Side-chain substitutions in a nanobody directed at a glutaredoxin

The surface that the nanobody covers on its target, a glutaredoxin from Rhodospirillales, comprises the edge of a β-sheet, the helices beside it and a neighbouring loop. Everything said here about structure and binding comes from computational prediction, not from measurement.

The target sequence is: MKVEIYTKETCMFCHKAKAWFAEHNIPYEEKDVGTTAAFSAMQERVPGAKTVPQILIDGHVIGGWDNLSAYAEPILKKLRTAYPA

The starting nanobody is: EVQLVESGGGLVQAGGSLRLSCAASGSISGYINMGWYRQAPGKQRVVVASIDSFGKTLYSNSVKGRFTISRDNAKNTVYLQMNSLKPEDTAVYYCWLNDPNLELYWGQGTQVTVSS

This is the structural model for those sequences.
Amino acid sequence: MKVEIYTKETCMFCHKAKAWFAEHNIPYEEKDVGTTAAFSAMQERVPGAKTVPQILIDGHVIGGWDNLSAYAEPILKKLRTAYPA
Amino acid sequence: EVQLVESGGGLVQAGGSLRLSCAASGSISGYINMGWYRQAPGKQRVVVASIDSFGKTLYSNSVKGRFTISRDNAKNTVYLQMNSLKPEDTAVYYCWLNDPNLELYWGQGTQVTVSS
């Protein structure tokens, strides 16, 4: 089960998302969008996205911090099948 | 355990409009997001539009300004209003539902054909 997070350096909600995964010992791949090429790569994965963070789990788009936090309990339960506490 | 049924496809002249519907049934515990893919013959499936549980919408650049995604949560239904249709919009359109347990569902699709 692979977690990917598109981020930029000065992004409060990116820090919240990363902290959430770190606090639960869930590994994630951080993908910085600090260049035009990197931002365009994010938009190919999440068409129409204009903001970070963008969170994907096994290639499925979760959305940003608001989406992760709204569904944190079922998402964590699913992640625990691959990453026991 | 969730079934999705698309409807509203058909044959239309370029410049015309169609409205697609996607009704979800079965054991629905909510959704993280719903939306529409399309797949033209010999092409890979591409995302067209999505809507999340907060009502936030995203559109691919190819359809932005022409297509509108909307929802009726009481009926567990999403809609795609397609205006100013072009021949390149010809495809099978599939809706999806991404549920809170990270299960992805999609239907059999509905054909949209835009003639010039």
């Amino acid at each position: 089960m692979k977690v990917e997070i598109y981020t930029k350096e000065t992004c409060m909600f990116c820090h919240k998302a990363k902290a959430w995964f770190a606090e639960h010992n869930i590994p994630y791949e951080e993908k910085d969008v600090g260049t035009t090429a990197a931002f365009s790569a994010m938009q190919e994965r999440v068409p129409g996205a204009k903001t970070v963070p963008q969170i994907l789990i096994d290639g499925h788009v979760i959305g940003g911090w608001d989406n992760l936090s709204a569904y944190a309990e079922p998402i964590l339960k699913k992640l625990r099948t691959a990453y026991p506490a | 355990e969730v079934q999705l049924v698309e409807s509203g496809g058909g044959l239309v002249q370029a410049g015309g409009s169609l409205r697609l519907s996607c009704a979800a049934s079965g054991s629905i515990s909510g959704y993280i997001n719903m939306g529409w893919y399309r797949q033209a013959p010999g092409k890979q499936r591409v995302v067209v539009a999505s809507i999340d549980s907060f009502g936030k919408t995203l559109y691919s650049n190819s359809v932005k300004g022409r297509f509108t995604i909307s929802r009726d949560n009481a009926k567990n239904t999403v809609y795609l209003q397609m205006n100013s249709l072009k021949p390149e919009d010809t495809a099978v359109y599939y809706c999806w539902l991404n549920d809170p347990n990270l299960e992805l569902y999609w239907g059999q699709g509905t054909q949209v054909t835009v003639s010039s």

Residues are numbered sequentially along each chain, without an antibody numbering scheme. The target offers Ile57, His60, Val61 and Ile62 on its strands, Asp66, Asn67, Ala70, Tyr71, Pro74 and Lys78 on its helices, and Pro47 in the loop. The binder meets them mainly through its complementarity-determining loops, CDR1, CDR2 and CDR3. Each variant is made from the best design so far and compared with it.

(1) Asn98Ser shortens a CDR3 residue that hydrogen-bonds to the backbone of target Val61. The variant ranks far worse. Serine only grazes target His60 and seems too short to keep the bond. Binder Leu102 gains contacts with target Met1 and His60, but binder Glu103 loses its salt bridge to target Lys78, and binder Leu104 leaves His60.

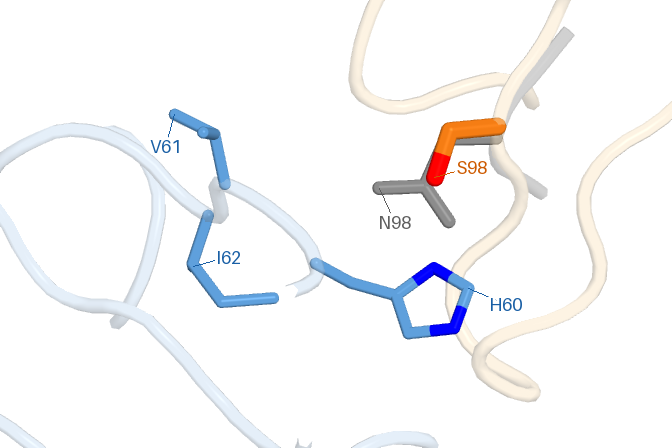
Asn98Ser beside target His60, Val61 and Ile62, with the old side chain in gray, the new one in orange and target residues in blue. Here and below, any dashes link polar atoms that lie close in one sampled model; some don't hold up in repeat predictions, and the text doesn't count them.

(2) In CDR2, Phe54Trp enlarges a ring that rests on target Asp66 and Ala70. The result is a much poorer predicted binder. No reliable binding arrangement emerges, so the idea that the indole is too bulky for this helix face remains an inference.

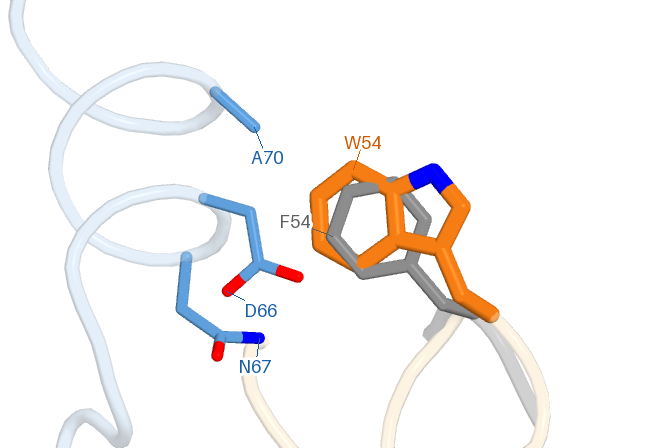
Phe54Trp with target Asp66, Asn67 and Ala70.

(3) Asp99Ser replaces a CDR3 residue that has no lasting contact with the target. This variant outperforms the starting design in silico and becomes the best design so far. Serine makes no lasting contact either, so any benefit is presumably indirect, perhaps through loop shape or the removal of a negative charge.

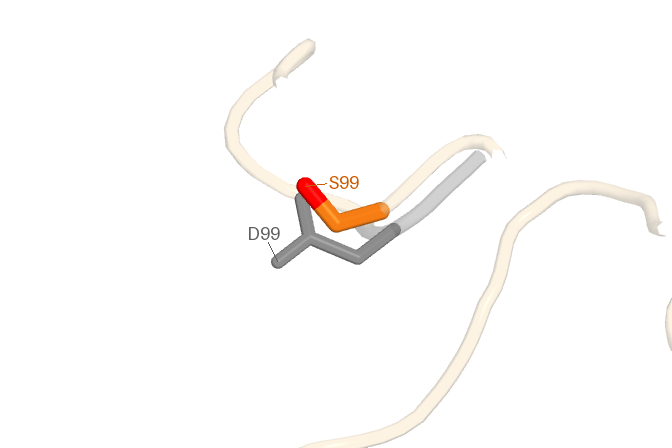
Asp99Ser, with no target residue near enough to be drawn.

(4) Asn33Tyr puts an aromatic ring in CDR1, where asparagine hydrogen-bonds to the backbone of target Val61. The substitution is expected to reduce affinity sharply. Tyrosine lies against target Val61 and Gly63, and binder Lys56 gains a salt bridge to target Asp66, but neither appears to compensate for the lost bond to the strand.

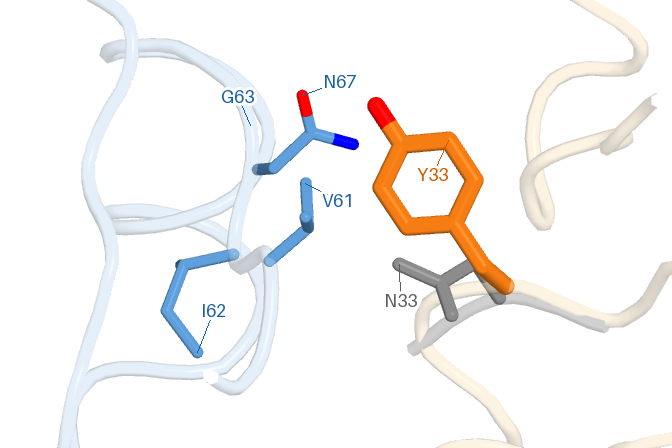
Asn33Tyr with target Val61, Ile62, Gly63 and Asn67.

(5) Asn101Leu makes a CDR3 residue hydrophobic where it only brushes target Lys78. The ranking is essentially unchanged, and Asn101 stays. Leucine does settle against target Pro74, but this patch may be too peripheral to reward extra packing.

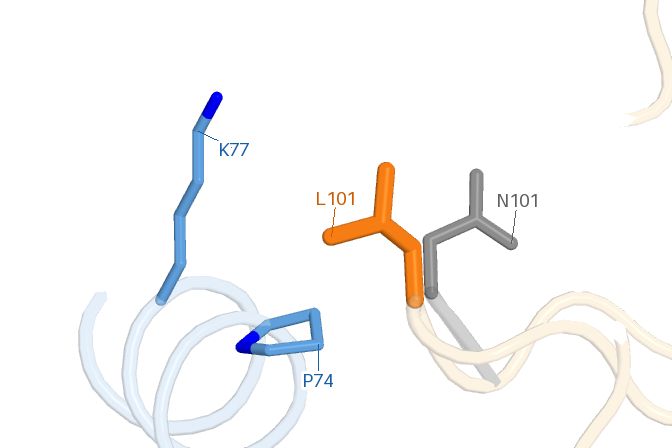
Asn101Leu with target Pro74 and Lys77.

(6) Leu58Arg introduces a charge in CDR2, where leucine skims the target loop from Val46 to Ala49. The two designs perform comparably in silico, and Leu58 is retained. Arginine packs against target Gly48 and hydrogen-bonds to target Gln54. Binder Lys56 pairs with target Asp66, while binder Leu104 loses target His60. These gains may be offset by that loss and by the cost of ordering a long side chain.

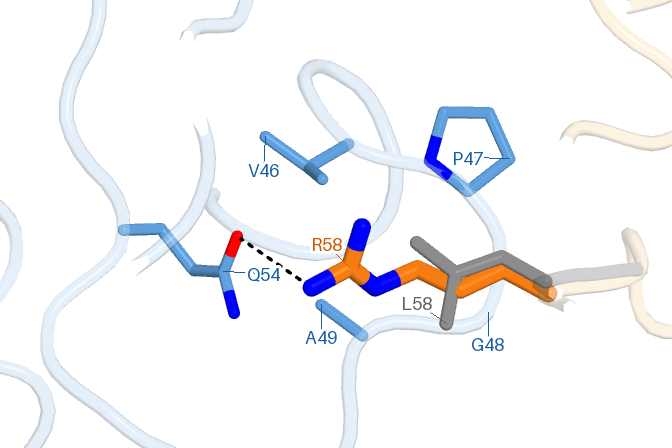
Leu58Arg with target Val46, Pro47, Gly48, Ala49 and Gln54.

(7) Asn33Thr places a shorter polar group at the CDR1 position bonded to the backbone of target Val61. It ranks much worse. Threonine hardly reaches Val61, and binder Leu102 takes over from binder Leu104 against target His60. Together with the tyrosine result, this suggests that position 33 needs the reach and geometry of the asparagine amide.

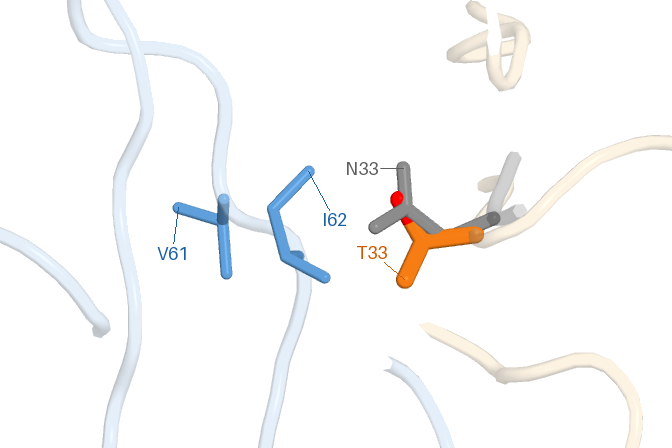
Asn33Thr with target Val61 and Ile62.

(8) Leu102Ile moves the branch point of a CDR3 side chain that lies against target Ile57 and Lys78. Predicted binding stays about level, and leucine is kept. Isoleucine preserves those contacts and adds target Met1 and His60, which suggests that either aliphatic shape fills the site adequately.

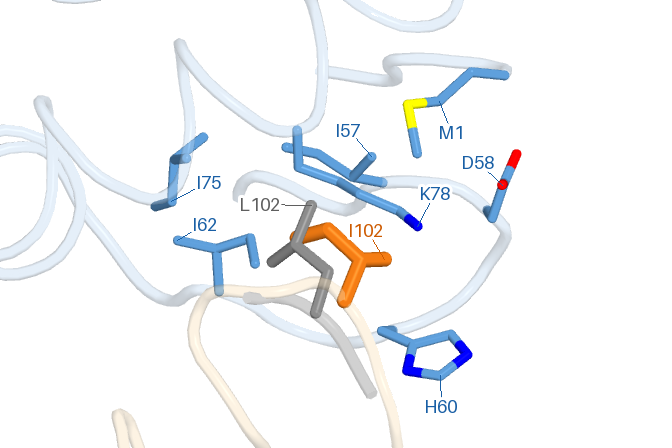
Leu102Ile with target Met1, Ile57, His60, Ile75 and Lys78.

(9) Leu102Tyr offers an aromatic ring to the same site, where leucine touches target Ile57 and Lys78. The variant underperforms by a wide margin in silico. Tyrosine meets the same target residues as isoleucine did, and binder Asn101 now packs against Lys78, so the contacts alone do not explain the drop. The rigid ring and its hydroxyl may fit this largely nonpolar site poorly.

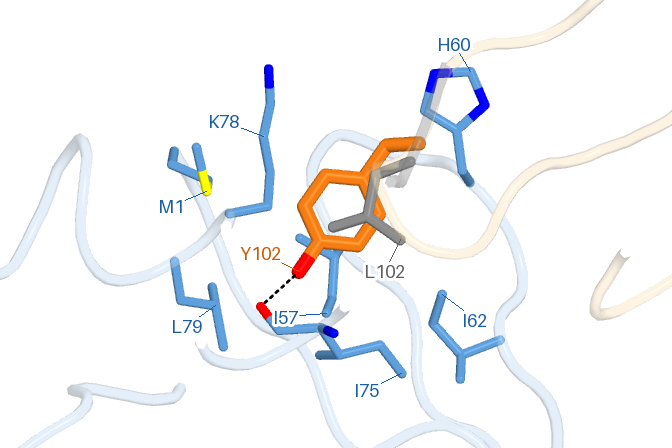
Leu102Tyr with target Met1, Ile57, His60, Ile75 and Lys78.

(10) Asn98Ile exchanges the amide bonded to the backbone of target Val61 for a β-branched hydrocarbon. A large reduction in affinity is expected. Isoleucine rests on target His60, and binder Phe54 gains contact with target Asn67. However, binder Tyr31 and Asn33 lose their hydrogen bonds to target Tyr71 and Val61, respectively, so the disturbance seems to spread to CDR1.

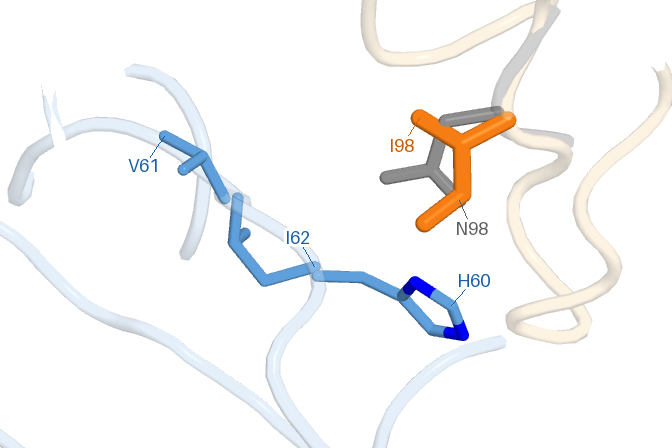
Asn98Ile with target His60, Val61 and Ile62.

(11) Tyr31Ser removes the ring from a CDR1 residue that hydrogen-bonds through its backbone to target Tyr71. This gives a far poorer predicted binder. The backbone bond survives, and binder Asn98 gains a hydrogen bond to target His60. Yet packing is lost between binder Ile32 and target Ile75, binder Ser53 and target Tyr71, and binder Leu104 and target His60. The ring may therefore help hold the surrounding loops in position.

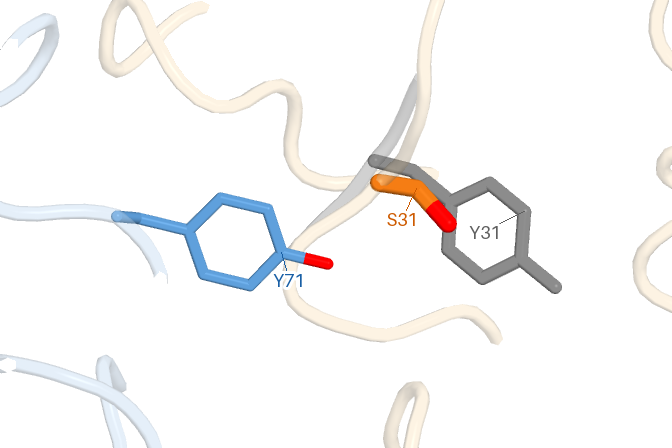
Tyr31Ser with target Tyr71.

(12) Leu104Lys places a positive charge in CDR3, where leucine lies against target His60. The variant ranks better and is carried forward together with Ser99. Lysine has no persistent target contact here; binder Leu102 packs against His60 instead, and binder Ile32 loses target Ile75. The contacts give no clear reason for the gain, although a polar residue may suit this partly exposed position.

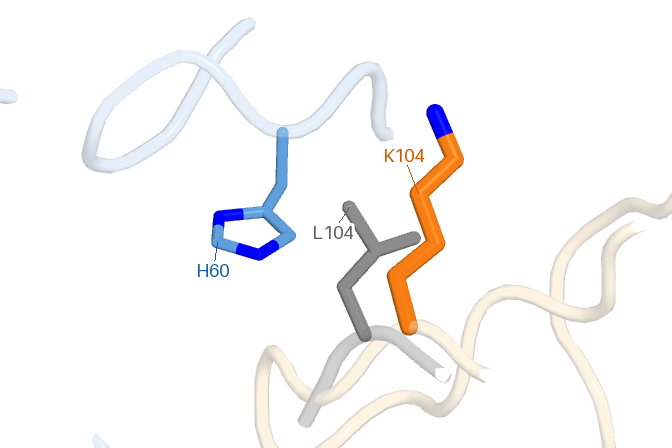
Leu104Lys with target His60.

(13) Ser53Gly deletes a CDR2 side chain at a position that both hydrogen-bonds to and packs against target Tyr71. Little change in affinity is expected, and serine remains. Glycine scarcely touches Tyr71, while binder Ile32 regains target Ile75. Either the serine contributes little or the recovered packing balances its loss.

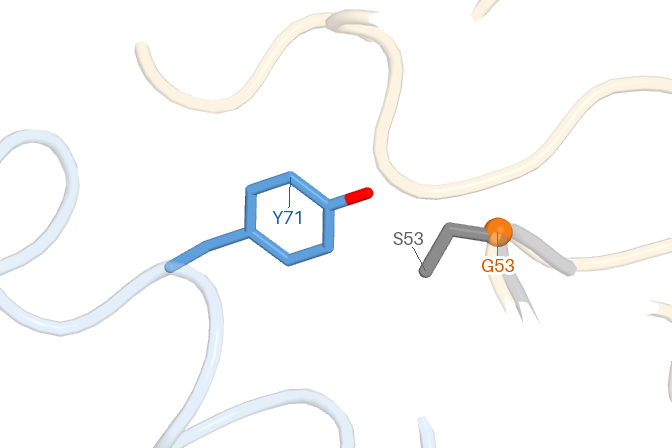
Ser53Gly with target Tyr71.

(14) Glu103Asp shortens an acidic CDR3 residue that, in the best design so far, only grazes target His60. The variant ranks about the same and is not adopted. Aspartate has no stable target contact. The starting design's salt bridge to target Lys78 is already absent, so there is probably little to lose.

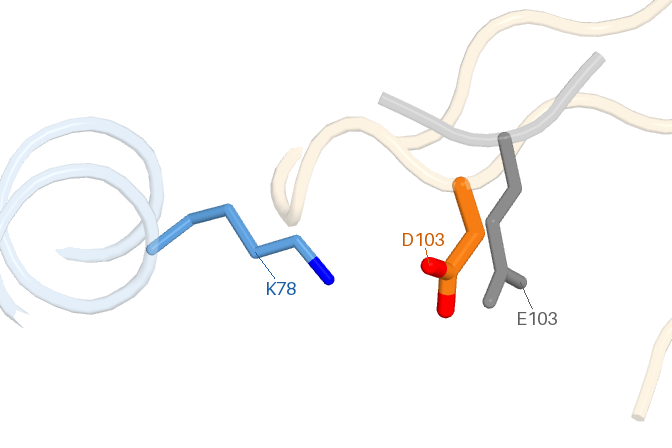
Glu103Asp with target Lys78.

(15) Tyr59Leu replaces a CDR2 ring in marginal contact with target Pro47 and Gly48. It is an equally good predicted binder, within a small margin, and Tyr59 stays. Leucine keeps just a faint contact with Gly48, consistent with this target loop being a minor part of the interface.

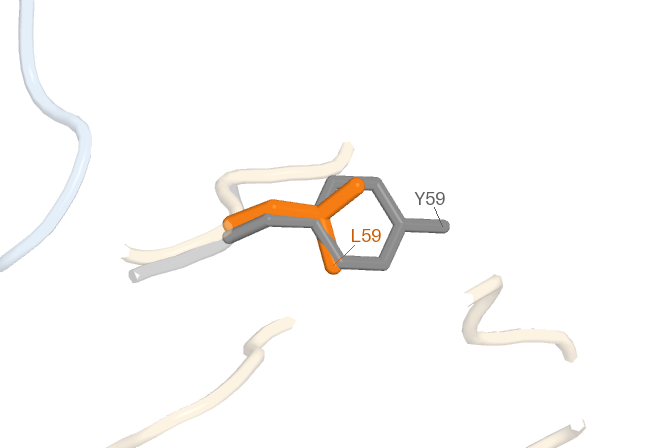
Tyr59Leu, with no target residue near enough to be drawn.

(16) Leu102Tyr is now made alongside Lys104, in a design where Leu102 packs against target Met1, Ile57, His60 and Lys78 and hydrogen-bonds through its backbone to His60. The variant ranks far worse. No dependable arrangement of the complex is obtained, which supports the inference that tyrosine fits this site poorly in both backgrounds.

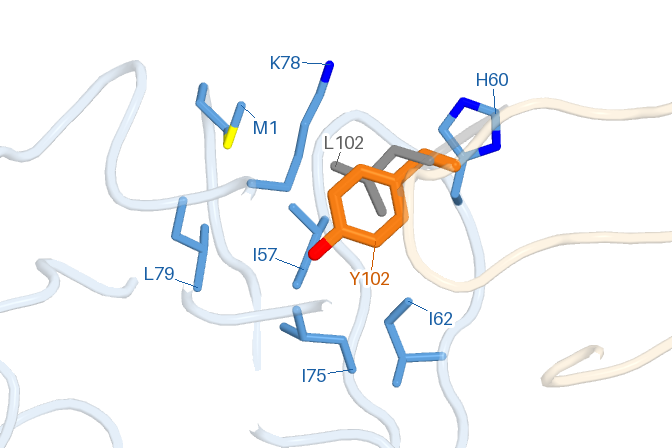
Leu102Tyr in the Lys104 background, with target Met1, Ile57, His60, Ile75 and Lys78.

(17) Asn98Leu replaces the amide bonded to the backbone of target Val61 with a nonpolar group of similar shape. It is expected to enhance affinity and becomes the best design so far. Leucine packs against target His60, binder Leu102 gives up its packing there, and binder Ile32 regains target Ile75. The asparagine's hydrogen bond is thus dispensable in the model. Leucine, like asparagine, branches at the γ-carbon, which may let it fit without displacing CDR1.

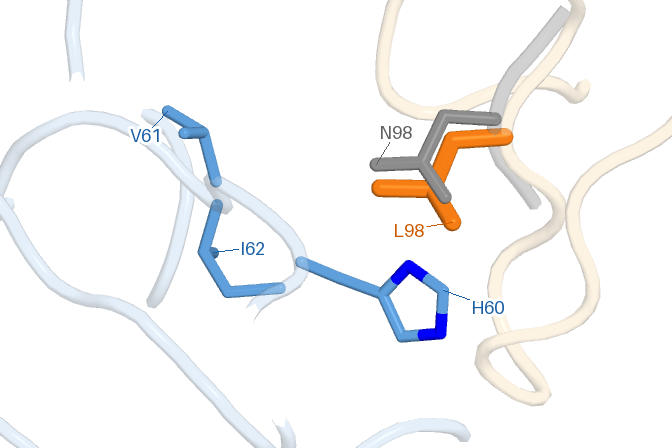
Asn98Leu with target His60, Val61 and Ile62.

(18) Leu98Val shortens the side chain resting on target His60 and moves its branch next to the backbone. In silico, the variant underperforms heavily. Valine still touches His60, but binder Tyr31 loses its backbone hydrogen bond to target Tyr71, as it did with isoleucine at position 98. A β-branch here plausibly interferes with the seating of CDR1.

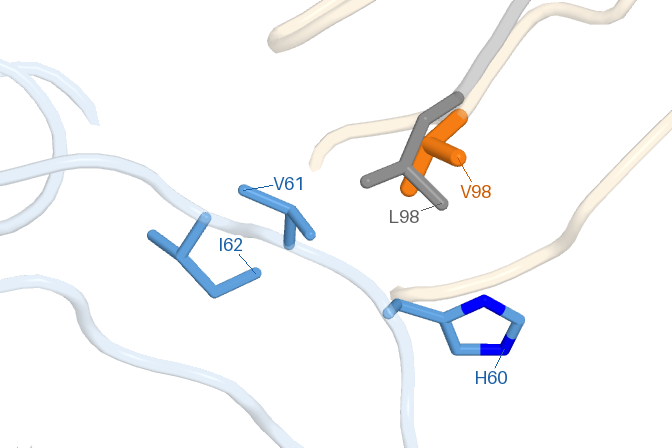
Leu98Val with target His60, Val61 and Ile62.

(19) Leu98Pro puts a cyclic residue in place of the leucine that packs against target His60. It is a much poorer predicted binder, and the complex cannot be modelled with confidence. Proline restricts the backbone and removes its amide hydrogen, which may distort the base of CDR3.

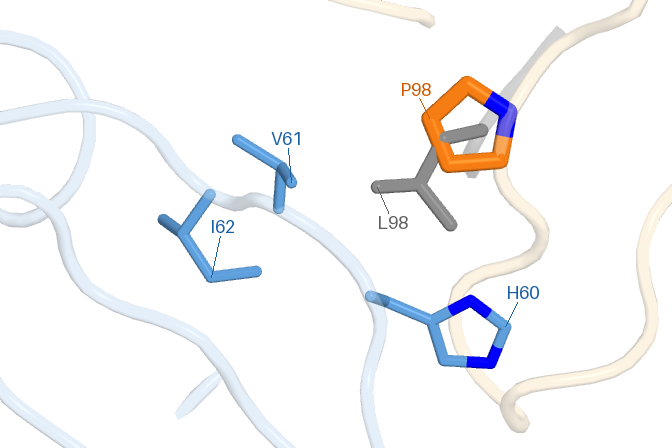
Leu98Pro laid onto the pose of the earlier design, with target His60, Val61 and Ile62.

The best design overall is Asn98Leu + Asp99Ser + Leu104Lys. It ranks far better than the starting nanobody, and its interface is predicted with confidence. In this model, binder Lys104 joins Leu98 in packing against target His60.

Its sequence is: EVQLVESGGGLVQAGGSLRLSCAASGSISGYINMGWYRQAPGKQRVVVASIDSFGKTLYSNSVKGRFTISRDNAKNTVYLQMNSLKPEDTAVYYCWLLSPNLEKYWGQGTQVTVSS

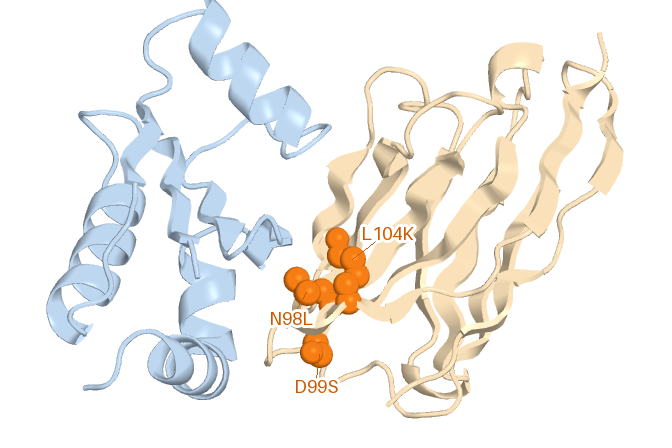
The whole final complex, with the target in pale blue, the binder in pale orange and the side chains that differ from the start as orange spheres.

The predictions favor a binder that engages both the target's strand edge and its helical face. At the strand, they favor Asn33 bonded to the backbone of target Val61, and a γ-branched residue at binder position 98, preferably leucine against target His60. Position 102 calls for leucine or isoleucine between target Ile57 and Lys78. On the helices, they favor keeping binder Tyr31 beside target Tyr71 and binder Phe54 on target Asp66 and Ala70. Binder Ile32 and Pro100 also flank Tyr71, and binder Asp52 bonds to target Asn67, although these positions are not varied.

Serine is preferred to aspartate at binder position 99, and lysine to leucine at 104, for reasons the contacts do not settle. Positions 53, 58, 59, 101 and 103 tolerate the substitutions tried, without benefit. The predictions advise against serine at 31, tyrosine or threonine at 33, tryptophan at 54, tyrosine at 102, and serine, proline or a β-branched residue at 98. On this surface, side-chain shape appears to matter more than added contact.